The target was an H-NS histone family protein.

Target sequence: MTTAEALEKIYESLANDNVELDAAIKDLKAALAAEGLKEAVVEPTRLAQNNRQGRKLMQSYFKKKGVTVTFAA

Starting antibody Fv, numbered sequentially along each chain: VH: QVQLVQSGAEVKKPGASVKVSCKGSGYKFTDGRIHWVRQAPGQRLEWIGEINPYKGKTKYNQKFKGRVTLTVDISASTAYMELSSLRSEDTAVYYCARGVKSLFTVESLFIWGQGTLVTVSS VL: DVVMTQSPLSLPVTPGEPASISCRSSQSLVNSNGLNALNWYLQKPGQSPQLLIYGASNRYSGVPDRFSGSGSGTDFTLKISRVEAEDVGVYYCMQTLQYPLTFGQGTKVEIK

Folding the sequences together gives this model.
């Protein structure tokens, strides 16, 4: 699974009550490692509520699961 | 552009059923929930229920217990609300609205359909 | 059911002056992440509702900055710093913490 495919699972989960979110984060972590990447770049336009508080909560949650998230400009 | 387009006005007799459609465009239809909300003349907005197109999961306002059915046709990007055993009190404008909720957000209804007037009269 | 109570129910305003609408819930709307599950909508005459404020204080995209929301827990306020003629309509608060989702009675804002 590519990082892009794993991110699509993340966006789908976040649109649907976090269905299988932790599994999707685990897949993303594995994809990043397989591709030699240190961080996932999230497109903020894919988030229905793109605000500072929500982005901080997301970054904190993913970091606790071992994934560093940044947001595309 | 993201939009929800609803089917046209309906006139029904008491005891009949009505099925209102809500077609989504400009976004991935399985991303988010479709909520149904009605407004009787001069009254407040009233939430009927929601459906998540991702797995077809529904939640209903128990006030409508057994009379409302929410469905989706993913291939047509369309949600449906069917209300049975109609009464004159069911005369209202029925709206569909798109909402998204996650661990990092609260639910909000940020895109609304244009509304469908359902008139129930003898 | 969570009861949402708005005041005033009718609010005649002069253009250019401020307006303030109160919304109270019968129980706290704070979720497990500390976010307030409280939204504000405007329904202009003959139109569908439109989202103004989500999470008590976040303006939705395209909403003018003369609209602001505040409050937490059970008491919330929507303010319009300078009312314009296009702001007329019925304002609703809505809670989304618990099922069934519930709305306030509405506050009709009109030009006097």
């Amino acid at each position: 699974m590519t990082t892009a495919e794993a991110l699509e699972k993340i966006y789908e989960s976040l649109a649907n009550d976090n269905v299988e979110l932790d599994a999707a984060i685990k897949d993303l972590k594995a994809a990043l490692a397989a591709e030699g990447l240190k961080e996932a770049v999230v497109e903020p336009t894919r988030l229905a509520q793109n605000n500072r508080q929500g982005r901080k909560l997301m970054q904190s949650y993913f970091k606790k699961k071992g994934v560093t998230v940044t947001f595309a400009a | 552009q993201v939009q929800l387009v609803q089917s046209g006005a309906e006139v029904k007799k008491p005891g009949a059923s009505v099925k209102v459609s809500c077609k989504g465009s400009g976004y991935k239809f399985t991303d988010g929930r479709i909520h149904w909300v009605r407004q009787a003349p001069g009254q407040r907005l009233e939430w009927i229920g929601e459906i998540n197109p991702y797995k077809g999961k529904t939640k209903y306002n128990q006030k409508f217990k057994g009379r409302v059915t929410l469905t989706v046709d993913i291939s047509a990007s369309t949600a449906y609300m069917e209300l049975s055993s109609l009464r004159s009190e069911d005369t209202a404008v029925y709206y569909c609205a798109r909402g998204v909720k996650s661990l990092f957000t609260v639910e909000s209804l940020f895109i609304w359909g244009q509304g469908t007037l359902v008139t129930v009269s003898s | 059911d969570v009861v949402m109570t708005q005041s005033p129910l009718s609010l005649p305003v002069t253009p250019g002056e401020p307006a303030s609408i109160s919304c109270r819930s019968s129980q706290s709307l704070v979720n497990s992440n500390g976010l307030n599950a409280l939204n504000w909508y405007l329904q202009k005459p003959g139109q569908s509702p439109q989202l103004l404020i989500y999470g008590a204080s976040n303006r939705y995209s395209g909403v003018p900055d003369r609209f602001s929301g505040s409050g937490s827990g059970t008491d919330f306020t929507l303010k319009i710093s300078r009312v314009e003629a296009e702001d007329v309509g019925v304002y609703y608060c809505m809670q989304t913490l618990q099922y069934p989702l519930t709305f306030g009675q509405g506050t009709k804002v009109e030009i006097k």

All structures, and all gains, losses and ties described here, are computed estimates rather than measurements.

## Variant 1: heavy F104M

The replacement heavy F104M, in CDR-H3, ranked far lower than the starting design, which remained the current lead. Heavy Phe104 had nestled among the target's helical residues Leu14, Leu21, Leu57, Met58, Tyr61 and Phe62. Methionine is hydrophobic too, but its flexible chain probably could not fill this patch as a broad, rigid ring did. The variant gave no reliable pose, so its contacts were unknown.

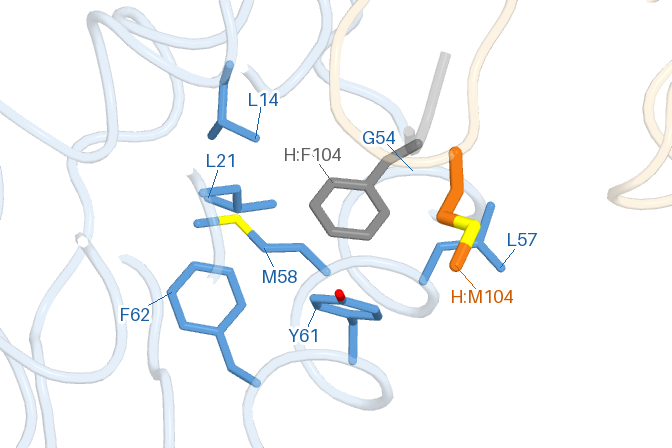
Heavy F104M, with the old side chain in gray, the new one in orange, and target residues including Leu14, Met58 and Phe62 in blue. Throughout, dashed lines are the polar contacts of just the one model drawn; the text follows the consensus of the predictions, so the two can differ.

## Variant 2: heavy T105L

Heavy T105L, at the next CDR-H3 position, was computed to be unfavorable and was dropped. The threonine had rested against Gln49 in a target loop. Leucine is larger and lacks both the hydroxyl and the branch near the backbone, which may have suited this polar spot poorly. The complex could not be modelled with enough confidence to check.

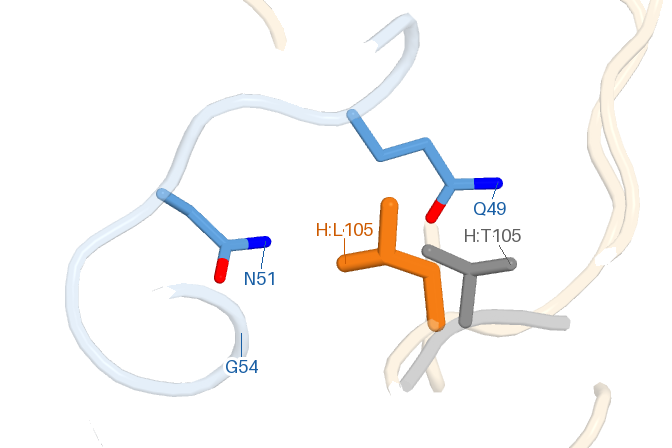
Heavy T105L beside target Gln49, Asn51 and Gly54.

## Variant 3: heavy F104L

Predicted binding was reduced by heavy F104L, and the starting design stayed in place. No dependable pose emerged to show how leucine met the hydrophobic patch that phenylalanine had occupied. Together with the methionine result, this suggested that hydrophobicity alone was insufficient, and that the size or flat shape of the ring mattered beside target Tyr61 and Phe62.

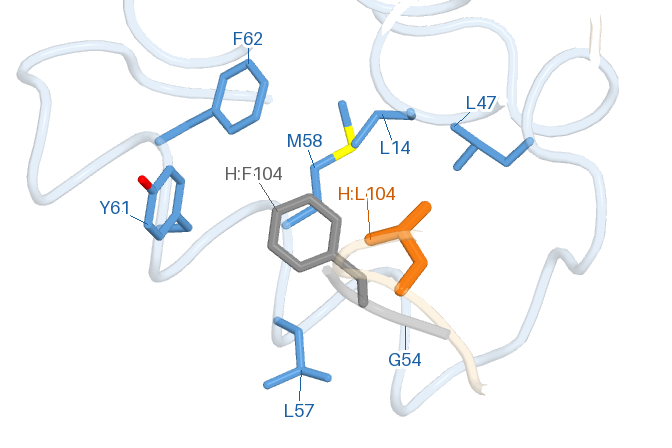
Heavy F104L among target Leu14, Leu57, Met58, Tyr61 and Phe62.

## Variant 4: heavy D31T and R33I

The paired CDR-H1 replacements heavy D31T and R33I left predicted binding about unchanged, and neither was kept. Heavy Asp31 had contacted target Ala15, whereas threonine lay against target Glu12. Heavy Arg33 had formed a salt bridge with target Asp17, but isoleucine only grazed that residue and its neighbor Asn16.

Elsewhere, the heavy Gly32 backbone gained a hydrogen bond to target Asn16, and heavy Lys101 met target Asp17. Heavy Tyr54 exchanged its packing against target Asn16 for a hydrogen bond to target Glu20. These gains may have offset the lost salt bridge, although the effects of the two replacements could not be separated.

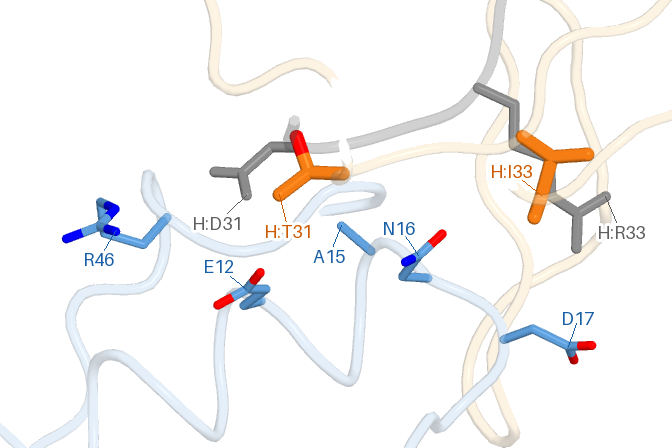
Heavy D31T and R33I near target Glu12, Ala15, Asn16 and Asp17.

## Variant 5: heavy Y54T

Heavy Y54T, in CDR-H2, ranked about level with the current lead and was not adopted. The tyrosine had lain across target Glu12, Asn16 and Val19, while the smaller threonine hydrogen-bonded to Asn16. On this largely polar surface, a hydrogen bond apparently made up for the ring's wider coverage.

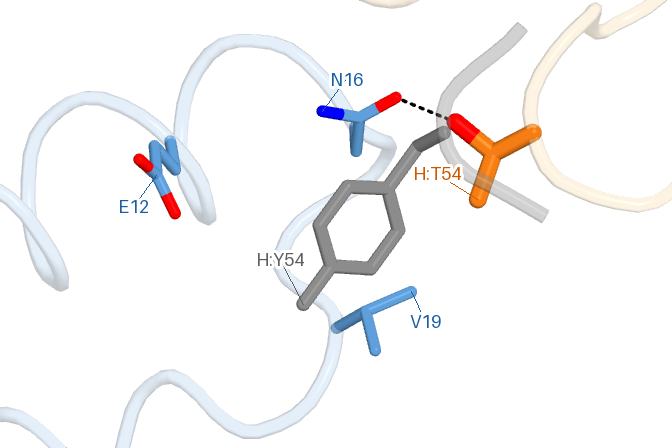
Heavy Y54T with target Glu12, Asn16 and Val19.

## Variant 6: heavy D31L and S102N

With heavy D31L in CDR-H1 and heavy S102N in CDR-H3, the modelled interaction became much stronger, and this variant became the current lead. Where aspartate had contacted target Ala15, heavy Leu31 also reached target Glu12 and Asn16. Heavy Asn102 preserved serine's packing against target Leu14 and added a hydrogen bond to its backbone. Heavy Phe104 gained contact with target Gly54, while heavy Val106 lost its backbone hydrogen bond to target Gln49.

Leucine may have helped by covering more surface and removing a negative charge near target Glu12, and asparagine by reaching farther than serine. Neither replacement was tested alone, so the gain belonged to the pair.

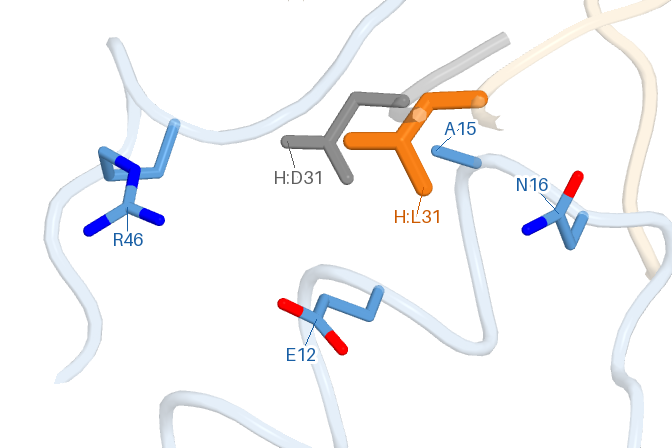
Heavy D31L near target Glu12, Ala15, Asn16 and Arg46.

## Variant 7: heavy L103P

Heavy L103P, in CDR-H3, was computed to be strongly unfavorable and was discarded. The leucine had packed against target Asn18 and Tyr61, and its backbone had hydrogen-bonded to Asn18. Proline kept only the Asn18 packing. Its ring removes the backbone NH and restricts loop shape, which plausibly explained the lost bond. The return of the bond between heavy Val106 and target Gln49 did not compensate.

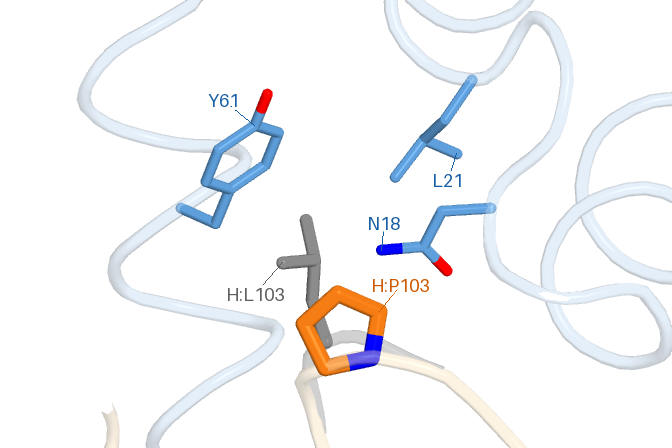
Heavy L103P beside target Asn18, Leu21 and Tyr61.

## Variant 8: heavy G32A

The CDR-H1 replacement heavy G32A ranked lower than the current lead, so glycine was retained. Its backbone had hydrogen-bonded to the backbone of target Ala15. Alanine lost this bond and merely brushed target Asn16, although heavy Val106 again bonded to target Gln49. The close approach of the two backbones probably depended on glycine's small size or conformational freedom.

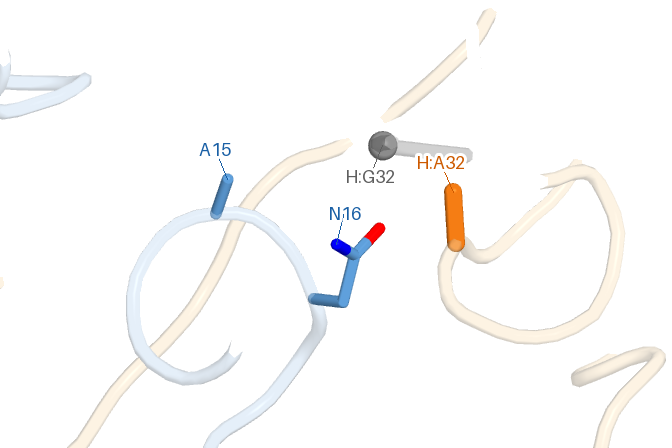
Heavy G32A next to target Ala15 and Asn16.

## Variant 9: heavy L103I

The modelled interaction weakened with heavy L103I, which was not carried forward. Isoleucine preserved leucine's backbone hydrogen bond to target Asn18 and its packing against Asn18 and Tyr61, and it also reached target Leu21. Heavy Val106 regained its bond to target Gln49, but heavy Phe104 lost contact with target Gly54. These contacts did not clearly explain the decline; branching nearer the backbone may have disturbed the neighboring phenylalanine.

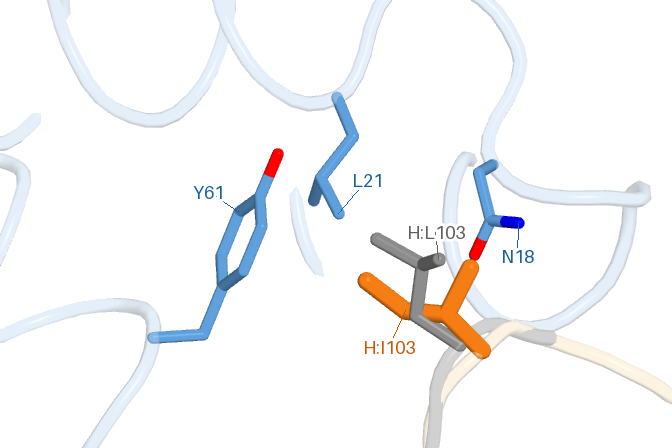
Heavy L103I with target Asn18, Leu21 and Tyr61.

## Variant 10: heavy N102I and F110Y

Combining heavy N102I and F110Y in CDR-H3 greatly reduced predicted binding, and both were rejected. Heavy Ile102 gave up asparagine's packing and hydrogen bond with target Leu14 and lay against target Gln49 and Leu57 instead. Heavy position 110 stayed peripheral, skimming target Gln49 as phenylalanine and Ala48 as tyrosine.

The pose shifted, breaking the backbone hydrogen bonds from heavy Gly32 to target Ala15 and from heavy Leu103 to target Asn18. Heavy Val100 left target Ala15, and heavy Lys28 came close to the like charge of target Arg46. Losing a polar anchor at heavy position 102 was a plausible cause, but a contribution from F110Y could not be excluded.

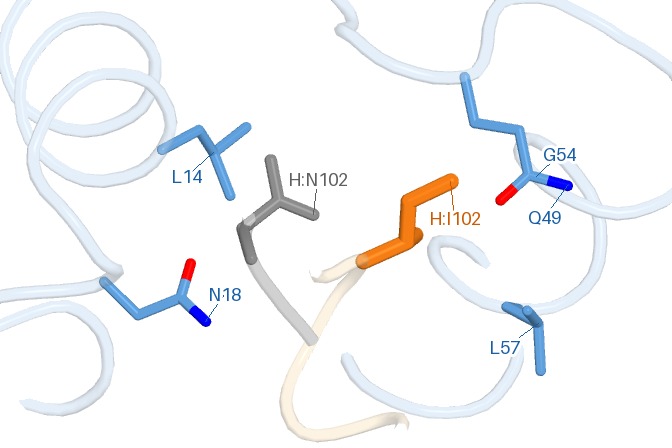
Heavy N102I among target Leu14, Asn18, Gln49 and Leu57.

## Variant 11: heavy N52R

Heavy N52R, in CDR-H2, ranked higher and became the current lead. Asparagine had scarcely reached target Asn16 and Asp17, whereas arginine packed against Asp17 and formed a salt bridge with it. The backbone bond from heavy Val106 to target Gln49 also returned. A long, positively charged side chain probably suited this position because it could span the gap to the acidic loop residue.

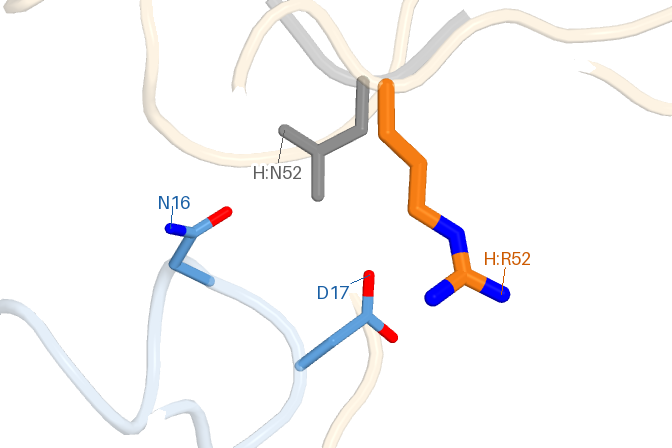
Heavy N52R beside target Asn16 and Asp17.

## Variant 12: heavy S108A

Heavy S108A, in CDR-H3, was computed to be roughly neutral, and the current lead stood. Serine had hydrogen-bonded to target Gln49, but alanine, lacking the hydroxyl, made only glancing contact. Heavy Phe110 now packed against that glutamine. Either the hydrogen bond contributed little or the new packing balanced its loss.

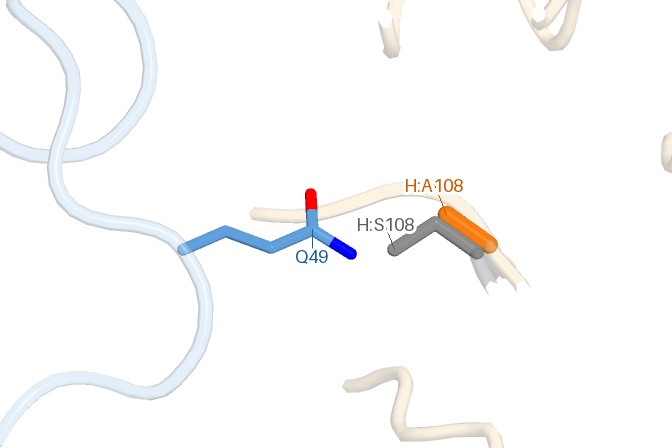
Heavy S108A next to target Gln49.

## Variant 13: heavy L103E

Predicted binding fell with heavy L103E, so leucine stayed. Glutamate still lay against target Asn18 but lost the backbone hydrogen bond to it, along with the contact with target Tyr61. Heavy Phe104 also lost its packing against target Gly54 and Phe62. A charged group at the rim of the hydrophobic patch probably unsettled this part of CDR-H3.

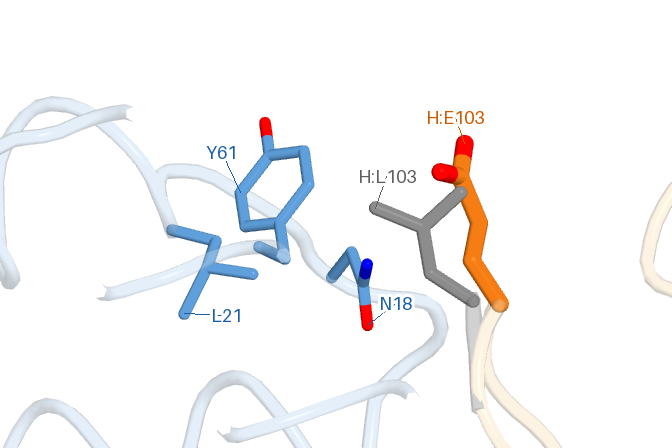
Heavy L103E near target Asn18, Leu21 and Tyr61.

## Variant 14: light N31A

Light N31A, in CDR-L1, improved predicted binding and was carried into the current lead. Neither asparagine nor alanine made persistent contact with the target, so the contacts did not explain the gain. An indirect effect on the shape of CDR-L1 was possible but not demonstrated.

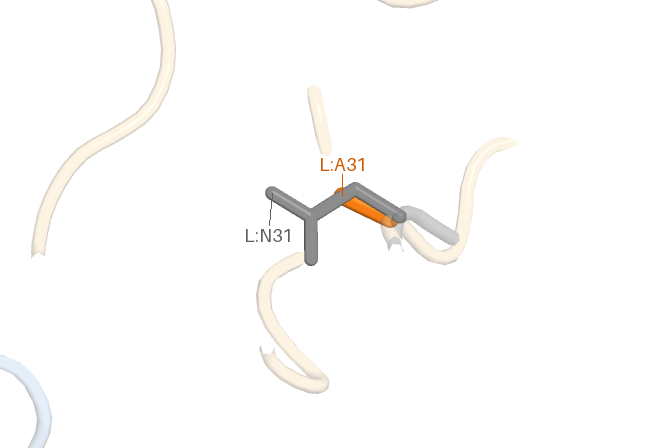
Light N31A, with no target residue close enough to be drawn.

## Variant 15: heavy T30L and light Y54F

Heavy T30L in CDR-H1, combined with light Y54F in the framework, ranked about the same as the current lead, and neither was adopted. Heavy position 30 only brushed target Asn16 with either side chain. Light Phe54 kept tyrosine's contact with target Gln49 but replaced its hydrogen bond to target Asn51 with packing. Light Asn58 gained a hydrogen bond to target Asn51, perhaps substituting for the missing hydroxyl, and heavy Lys28 gained packing against target Glu12.

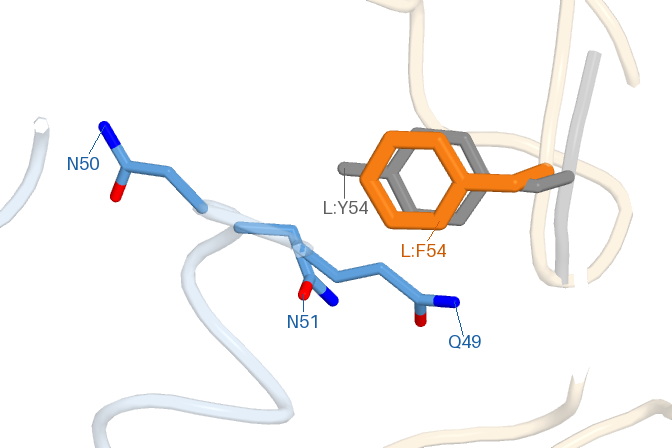
Light Y54F with target Gln49, Asn50 and Asn51.

## Final design

The best design carried heavy D31L, N52R and S102N together with light N31A. It ranked far higher than the starting design, and its interface was predicted with confidence.

Final sequence: VH: QVQLVQSGAEVKKPGASVKVSCKGSGYKFTLGRIHWVRQAPGQRLEWIGEIRPYKGKTKYNQKFKGRVTLTVDISASTAYMELSSLRSEDTAVYYCARGVKNLFTVESLFIWGQGTLVTVSS VL: DVVMTQSPLSLPVTPGEPASISCRSSQSLVASNGLNALNWYLQKPGQSPQLLIYGASNRYSGVPDRFSGSGSGTDFTLKISRVEAEDVGVYYCMQTLQYPLTFGQGTKVEIK

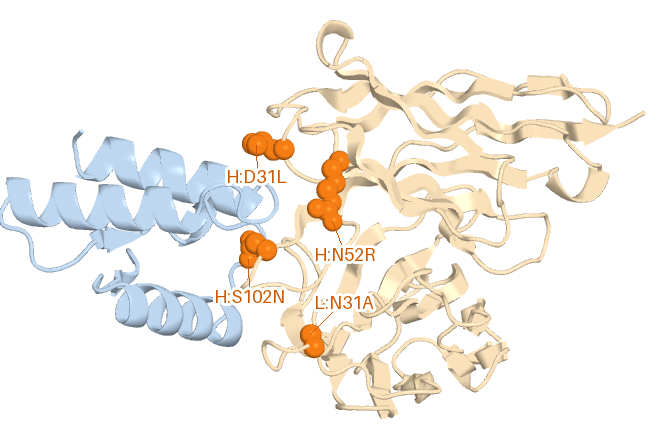
The whole final complex, with the target in pale blue, the binder in pale orange, and side chains that differ from the start as orange spheres.

## What the predictions favored

The predictions favored an aromatic ring, heavy Phe104, in the hydrophobic patch formed by target Leu14, Leu21, Leu57, Met58, Tyr61 and Phe62. Beside it, they preferred heavy Leu103, with its backbone bonded to target Asn18, and heavy Thr105 against target Gln49.

Along target Glu12 to Asp17, they favored heavy Gly32 for close backbone contact, and the combination of nonpolar heavy Leu31 with hydrogen-bonding heavy Asn102. Target Asp17 appeared to suit long, basic side chains: in the final model, heavy Arg33 supplied the salt bridge while heavy Arg52 packed against it. Alanine was preferred at light position 31 for unexplained reasons, whereas heavy positions 54 and 108 tolerated the smaller residues tried.

By these predictions, the changes to avoid were methionine or leucine at heavy 104; proline, isoleucine or glutamate at heavy 103; added bulk at heavy 32 or 105; and heavy N102I combined with F110Y.